Student: The target is the Co2+/Mg2+ efflux protein ApaG from Alteromonadaceae: MTLADDIKISVVTQLLENQSVPAENRYAFAYTIHMRNLSHYTVQLRNRYWQITNGNNKTHEVSGAGVVGEEPILEPNGEYTYTSGAVLDTPVGSMQGHFEFEDPTGNMFLVPVPIFSFIKANSVN

The starting binder is a nanobody: QVQLQESGGGLVQAGGSLRLSCAVSGITDEGYFVYWYRQAPGKQRELVAIIMAYDVVFYADSAKGRFTISRDNTKNTVYLQMDNLKPEDTAVYYCNAREGSNYYWGQGTQVTVSS

Predicted structure:
């Protein structure tokens, strides 16, 4: 069991259909990330890393400090949620990466975000 | 050097309208994102709206149907048109821009909606 195992990440995606223009190869998505700290330690998000892959397997990377201009502090049982978006040139794609957190002693640790897909949320069959 | 300046806040009666502006300087990439956030006293800062590349927009539930985000690239300005304002819309409104991987904040503008 590691401190990273106690930082729970969940992601909800949404196709922005009325903002997408298929004739121009434009497909818009929002994603909302929820974080919950189940550990007994206060941690602070310091950096993010993303790989964003389109339907033609073209990948680009985003790496930088914080998320949406913040470096949130998560106390024990604390939560943090943010929304951002991606505009792809294909109707499907995916994201994966990690967050880098700092523990109370100043040690850095990575929390992976499993690959998630940009797809229509209410598709069943 | 990137700088953001909000304007257009003020006092308005319930049911009224305001247009906030976020003047952006120092960004050369046309596809930069702008977020509007707001923070009421004693509450957490919350997302209101996002404008993305190609002027793709997203609205938080609290803003849908009443607020409109837009961009004028000739003036390097992002707007938040707020209609049918309610007392619960009272907050400091902040713009936040992302260029590449970096974020930049404005100083905020106060919106006060009287009943």
């Amino acid at each position: 069991m590691t401190l990273a195992d106690d930082i729970k990440i969940s992601v909800v995606t949404q196709l922005l259909e009325n903002q997408s223009v298929p004739a121009e190869n434009r497909y818009a998505f929002a994603y909302t990330i929820h974080m919950r700290n189940l550990s007994h330690y206060t941690v602070q998000l310091r950096n993010r890393y993303w790989q964003i892959t389109n339907g033609n397997n073209k990948t680009h990377e985003v790496s930088g400090a914080g998320v949406v201009g913040e470096e949130p502090i998560l106390e024990p049982n604390g939560e943090y949620t943010y929304t951002s978006g991606a505009v792809l040139d294909t109707p499907v794609g995916s994201m994966q990466g990690h967050f880098e957190f700092e523990d109370p002693t100043g040690n850095m640790f990575l929390v992976p975000v499993p690959i998630f897909s940009f797809i229509k949320a209410n598709s069943v069959n | 050097q990137v700088q953001l300046q909000e304007s257009g806040g003020g006092l308005v009666q319930a049911g009224g309208s305001l247009r906030l502006s976020c003047a952006v300087s120092g960004i050369t990439d046309e596809g930069y994102f702008v977020y509007w956030y707001r923070q009421a006293p004693g509450k957490q800062r919350e997302l209101v709206a996002i404008i993305m590349a190609y002027d793709v927009v997203f609205y938080a539930d609290s803003a849908k149907g009443r607020f409109t985000i837009s961009r004028d690239n000739t003036k390097n300005t992002v707007y938040l048109q707020m209609d049918n304002l309610k007392p619960e819309d009272t907050a400091v409104y902040y713009c936040n821009a992302r260029e590449g991987s970096n974020y930049y904040w404005g100083q905020g503008t106060q919106v006060t909606v009287s009943s």

Where does it sit?

Tutor: Against the target's strands and neighboring loops. With each chain numbered sequentially, CDR1 and CDR2 cover target residues Thr83 to Val87, CDR2 also reaches Gln19, and CDR3 meets Arg48 and the loop around Val68. The structures, and every verdict on binding, come from computation rather than measurement.

Student: The first round changes binder tyrosine 35 to phenylalanine. What happens?

Tutor: Tyr35 rests against target Val68 and Ser84 and hydrogen-bonds to the serine. Predicted binding is reduced. Phe35 keeps only Val68, and some packing elsewhere loosens, so the hydroxyl probably helps seat the binder.

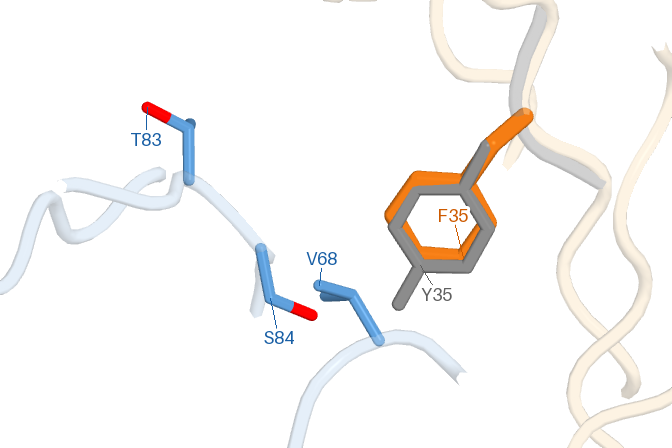
Tyrosine 35 to phenylalanine, with the old side chain gray, the new one orange, and target Val68, Thr83 and Ser84 blue. Here and below, any dashes link polar atoms that lie close in one sampled model; the discussion ignores those that don't recur across predictions.

Student: What about phenylalanine 33 to serine, tyrosine 54 to glutamine and tyrosine 103 to tryptophan?

Tutor: Phe33 touches target Gly85, Tyr54 meets target Arg26 and Val87, and Tyr103 lies along target Arg48 and the Val68 loop. The variant comes out far behind in the prediction. It has no reliable placement, and no single replacement can be blamed.

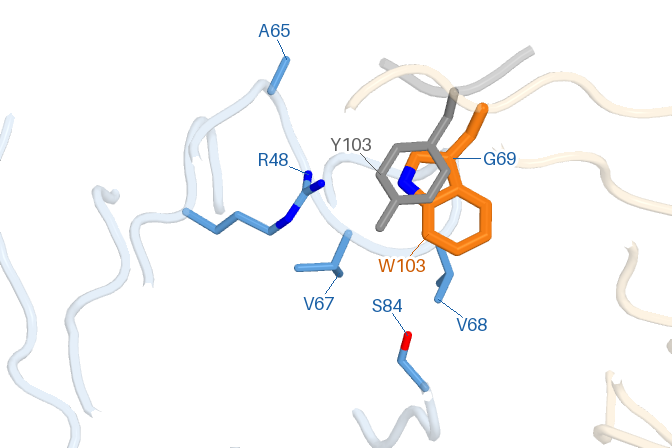
Tyrosine 103 to tryptophan, with target Arg48, Val67, Val68 and Gly69.

Student: And phenylalanine 33 to tyrosine?

Tutor: Phe33 lies over target Gly85. The modelled interface improves, and this becomes the parent sequence, the basis for further replacements. Tyr33 keeps the packing and adds a hydrogen bond to Gly85's backbone, which likely outweighs a lost contact between binder Phe58 and target Leu16.

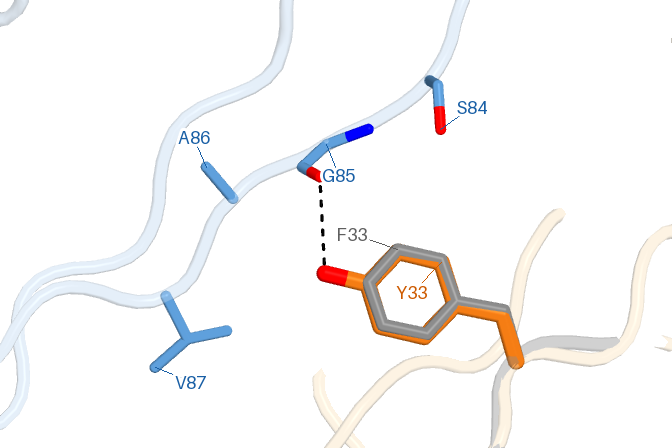
Phenylalanine 33 to tyrosine, with target Ser84 through Val87.

Student: How about aspartate 55 to leucine, phenylalanine 58 to glutamine and serine 101 to histidine?

Tutor: Asp55 grazes target Gln19, Phe58 covers target Ala30 and Thr83, and Ser101 hydrogen-bonds to target Arg48 and Ser63. The combination is computed to be strongly unfavorable. No dependable complex emerges, though losing the ring may contribute.

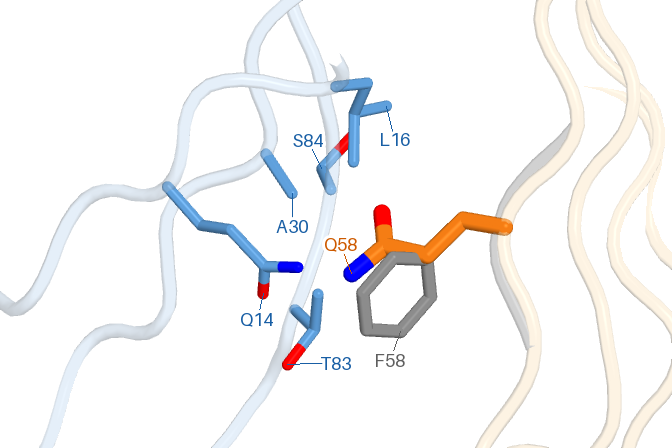
Phenylalanine 58 to glutamine, overlaid on the earlier pose, with target Leu16, Ala30 and Thr83.

Student: Suppose we take phenylalanine 58 to leucine, serine 101 to isoleucine and tyrosine 103 to glycine?

Tutor: Besides those Phe58 and Ser101 contacts, this involves Tyr103's packing and its bond to the backbone of target Val68. Predicted binding is greatly reduced. The docking is uncertain, plausibly because aromatic surface disappears from both CDR2 and CDR3.

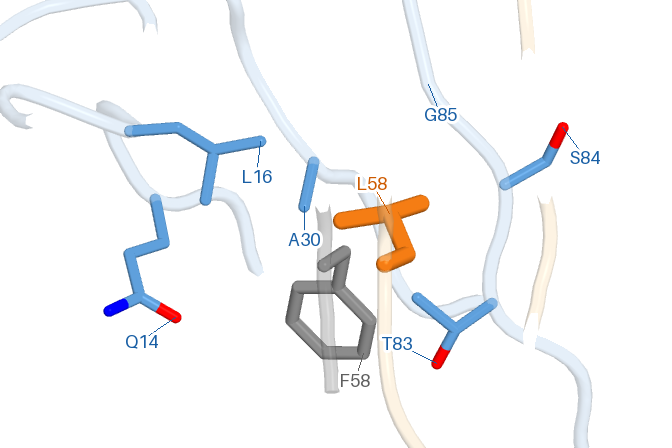
Phenylalanine 58 to leucine, with target Leu16, Ala30 and Thr83.

Student: And methionine 52 to glutamine, serine 101 to glutamine and tyrosine 103 to leucine?

Tutor: Met52 touches target Gly85, while the other two meet target Arg48, Ser63 and the Val68 loop. The modelled interface deteriorates sharply. Without a trustworthy arrangement, the contacts cannot say why.

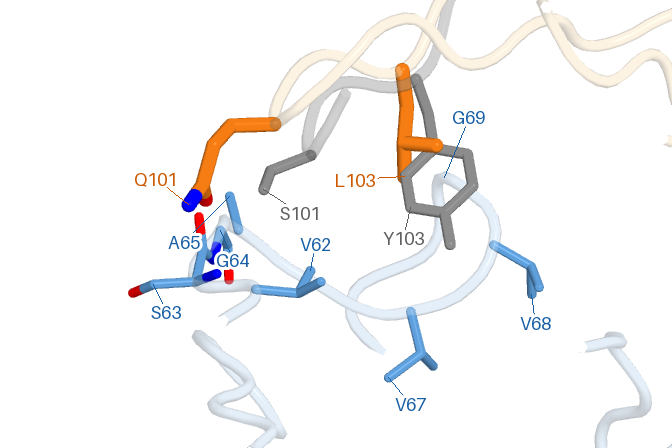
Tyrosine 103 to leucine and serine 101 to glutamine, overlaid on the earlier pose, with target Ser63, Val67 and Val68.

Student: What of tyrosine 35 to arginine, isoleucine 50 to leucine and serine 101 to isoleucine?

Tutor: Tyr35 meets target Val68 and Ser84, Ile50 meets target Thr83 and Ser84, and Ser101 makes its hydrogen bonds. This round comes out behind in the prediction. Arg35 still bonds to Ser84 and adds Thr83's backbone, but Leu50 leaves Thr83, Ile101 loses the bonds, and binder Tyr103 partly lets go. A loosened CDR3 may be the main cost.

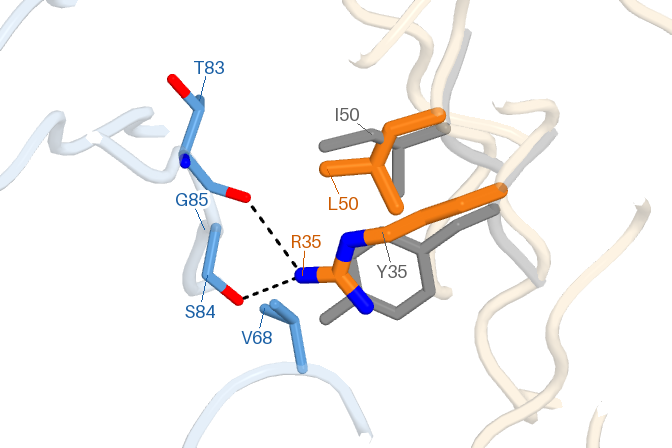
Tyrosine 35 to arginine and isoleucine 50 to leucine, with target Val68, Thr83 and Ser84.

Student: What about methionine 52 to phenylalanine, phenylalanine 58 to glutamine and serine 101 to tyrosine?

Tutor: Met52 rests on target Gly85, Phe58 covers target Ala30 and Thr83, and Ser101 bonds to target Arg48 and Ser63. Predicted binding is sharply reduced. No placement is convincing, so added bulk and the lost ring at 58 are only possible causes.

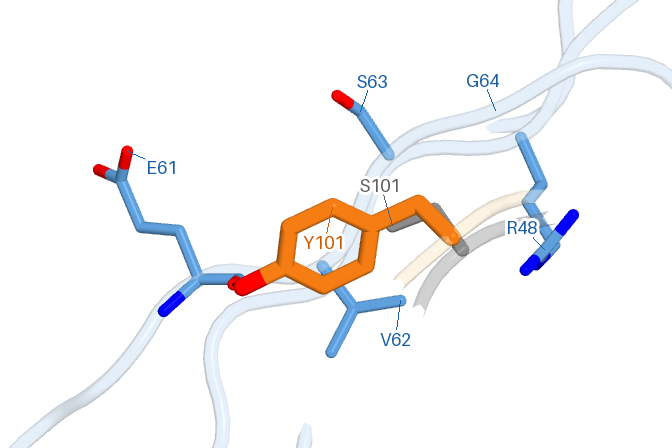
Serine 101 to tyrosine, with target Arg48 and Glu61 through Gly64.

Student: What does aspartate 55 to glutamine do?

Tutor: Asp55 only brushes target Gln19. The variant comes out behind in the prediction. Gln55 makes the same marginal contact, so the interface offers no explanation.

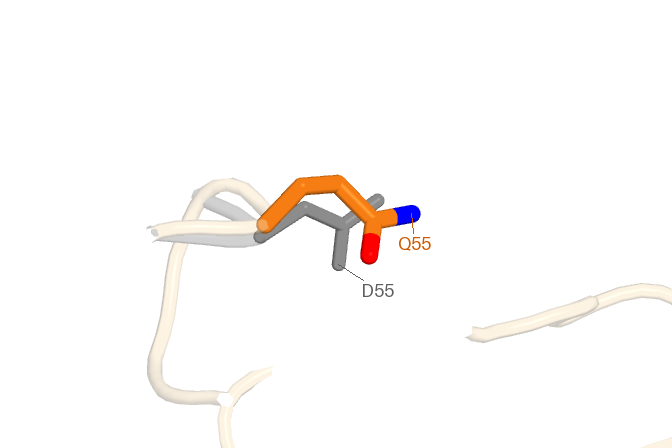
Aspartate 55 to glutamine, with no target residue near enough to draw.

Student: And valine 56 to glycine?

Tutor: Val56 nestles against target Gln19 and Ala28. The replacement is computed to be very unfavorable. Gly56 hardly reaches either, and binder Val57 loses its backbone bond to Gln19, although some packing appears elsewhere. The valine probably both fills space and steadies this stretch.

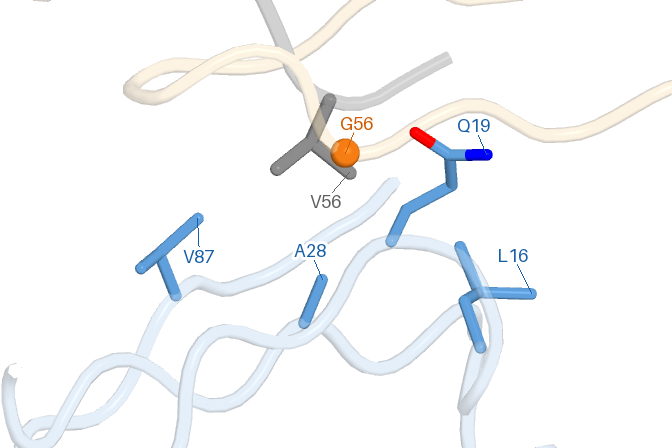
Valine 56 to glycine, with target Leu16, Gln19, Ala28 and Val87.

Student: What about phenylalanine 58 to tyrosine with serine 101 to glycine?

Tutor: Phe58 sits on target Ala30 and Thr83, and Ser101 bonds to target Arg48 and Ser63. The pair comes out ahead in the prediction, and both enter the parent sequence. Tyr58 also reaches target Leu16. Gly101 gives up Ser63 but keeps its backbone bond to Arg48, which now bonds to binder Tyr103 too, while lying near binder Arg98. Broader packing or a more flexible CDR3 could be responsible; their effects are not separated.

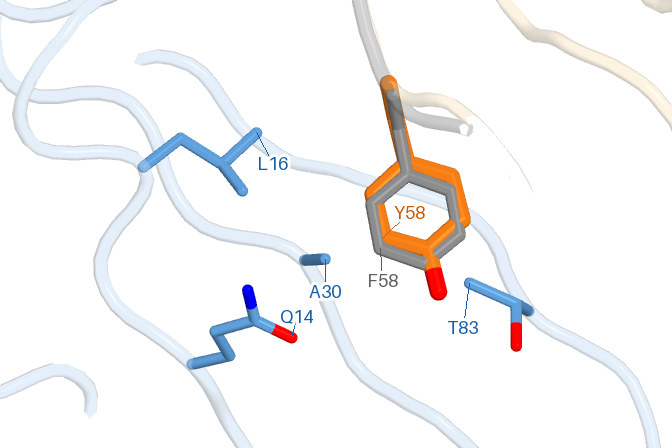
Phenylalanine 58 to tyrosine, with target Gln14, Leu16, Ala30 and Thr83.

Student: How does valine 57 to threonine fare?

Tutor: Val57 bonds to target Gln19 through its backbone. Predicted binding is essentially unchanged, so the parent sequence keeps valine. Thr57 adds a side-chain bond to Gln19, perhaps worth only as much as the bond to water it displaces.

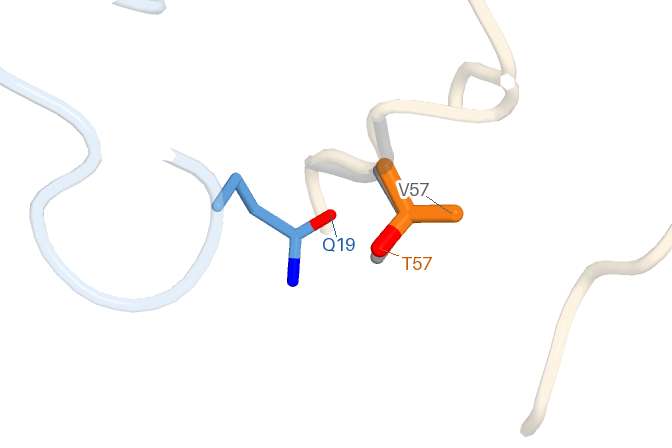
Valine 57 to threonine, with target Gln19.

Student: And valine 56 to glutamine?

Tutor: Val56 here touches target Gln19, Ala28 and Val87. The modelled interface deteriorates greatly. Gln56 retains those neighbors and even bonds to Gln19's backbone, so the contacts do not account for it. A long polar side chain may be costly in this partly nonpolar spot.

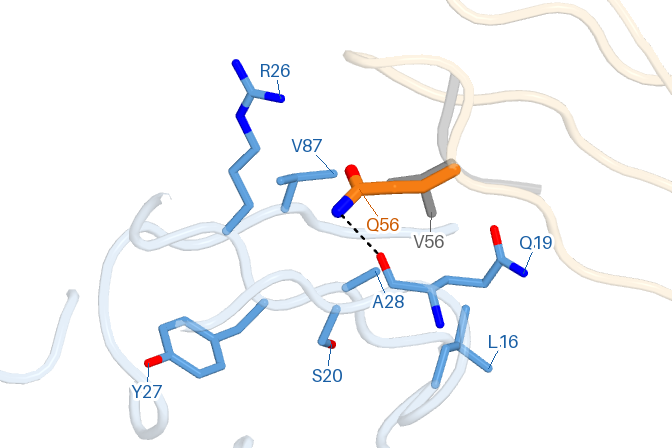
Valine 56 to glutamine, with target Gln19, Ala28 and Val87.

Student: What happens with glutamate 30 to proline, valine 57 to threonine and arginine 98 to glutamine?

Tutor: Glu30 has no lasting target contact, Val57 has its backbone bond, and Arg98 lies near target Arg48. Predicted binding is improved, and all three join the parent sequence. Pro30 makes no steady contact, Thr57 adds its bond to target Gln19, and Gln98 skims target Arg48 and Ser84. Since threonine alone makes little difference, relief of charge repulsion is a plausible cause, though proline might also stiffen CDR1.

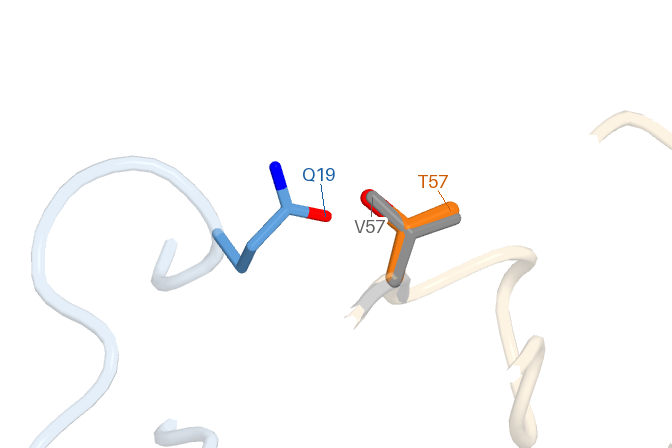
Valine 57 to threonine, beside target Gln19.

Student: How about tyrosine 35 to histidine, tyrosine 54 to serine and glycine 101 to valine?

Tutor: Tyr35 meets target Val68 and Ser84, Tyr54 meets target Arg26 and Val87, and Gly101 bonds to target Arg48. This variant falls far behind in the prediction. Its position is unresolved; lost tyrosine packing or crowding in CDR3 could be involved.

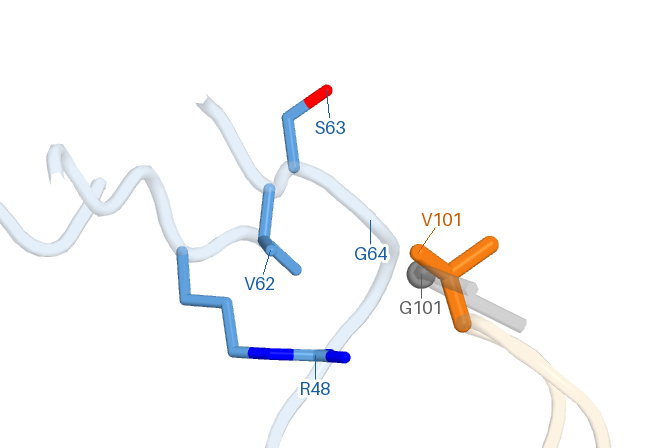
Glycine 101 to valine, with target Arg48, Val62, Ser63 and Gly64.

Student: And tyrosine 103 to valine?

Tutor: Tyr103 spans target Arg48, Val67, Val68 and Gly69, bonding to Arg48 and Val68's backbone. The replacement is computed to be unfavorable. Val103 keeps only the packing against Val68 and Gly69, presumably because it lacks the reach and the hydroxyl.

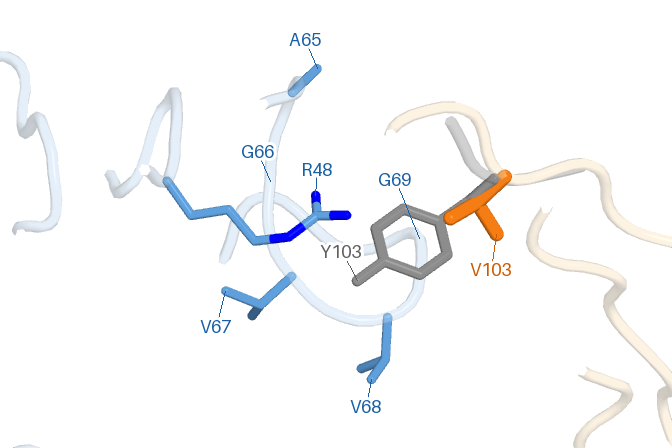
Tyrosine 103 to valine, with target Arg48 and Ala65 through Gly69.

Student: Which design is best overall?

Tutor: The one carrying Pro30, Tyr33, Thr57, Tyr58, Gln98 and Gly101, which has a confidently modelled interface and comes out far ahead of the start in the prediction: QVQLQESGGGLVQAGGSLRLSCAVSGITDPGYYVYWYRQAPGKQRELVAIIMAYDVTYYADSAKGRFTISRDNTKNTVYLQMDNLKPEDTAVYYCNAQEGGNYYWGQGTQVTVSS

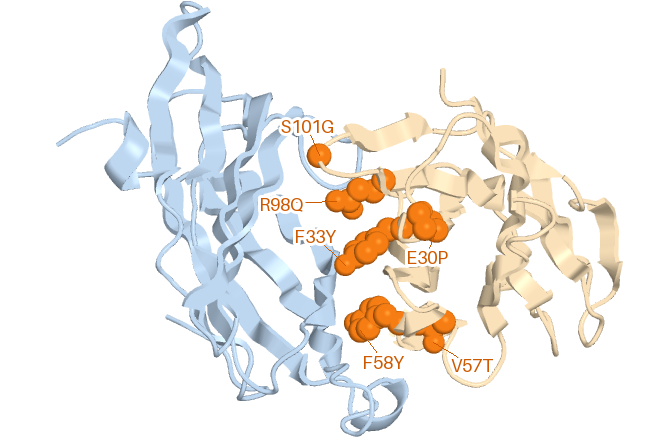
The final complex, with the target pale blue, the binder pale orange, and side chains that differ from the start as orange spheres.

Student: So what does this target want from a binder?

Tutor: The predictions favor tyrosines that both pack and hydrogen-bond: binder position 33 on target Gly85, 35 on Ser84, and 103 on Arg48 and the Val68 loop. They favor a compact nonpolar valine at 56. Combined replacements suggest, less firmly, aromatic rings at 54 and 58, a small residue at 101, and a neutral one at 98 beside target Arg48. The predictions argue against stripping rings or their bonding hydroxyls, emptying position 56 or making it long and polar, and assuming that an extra hydrogen bond always helps.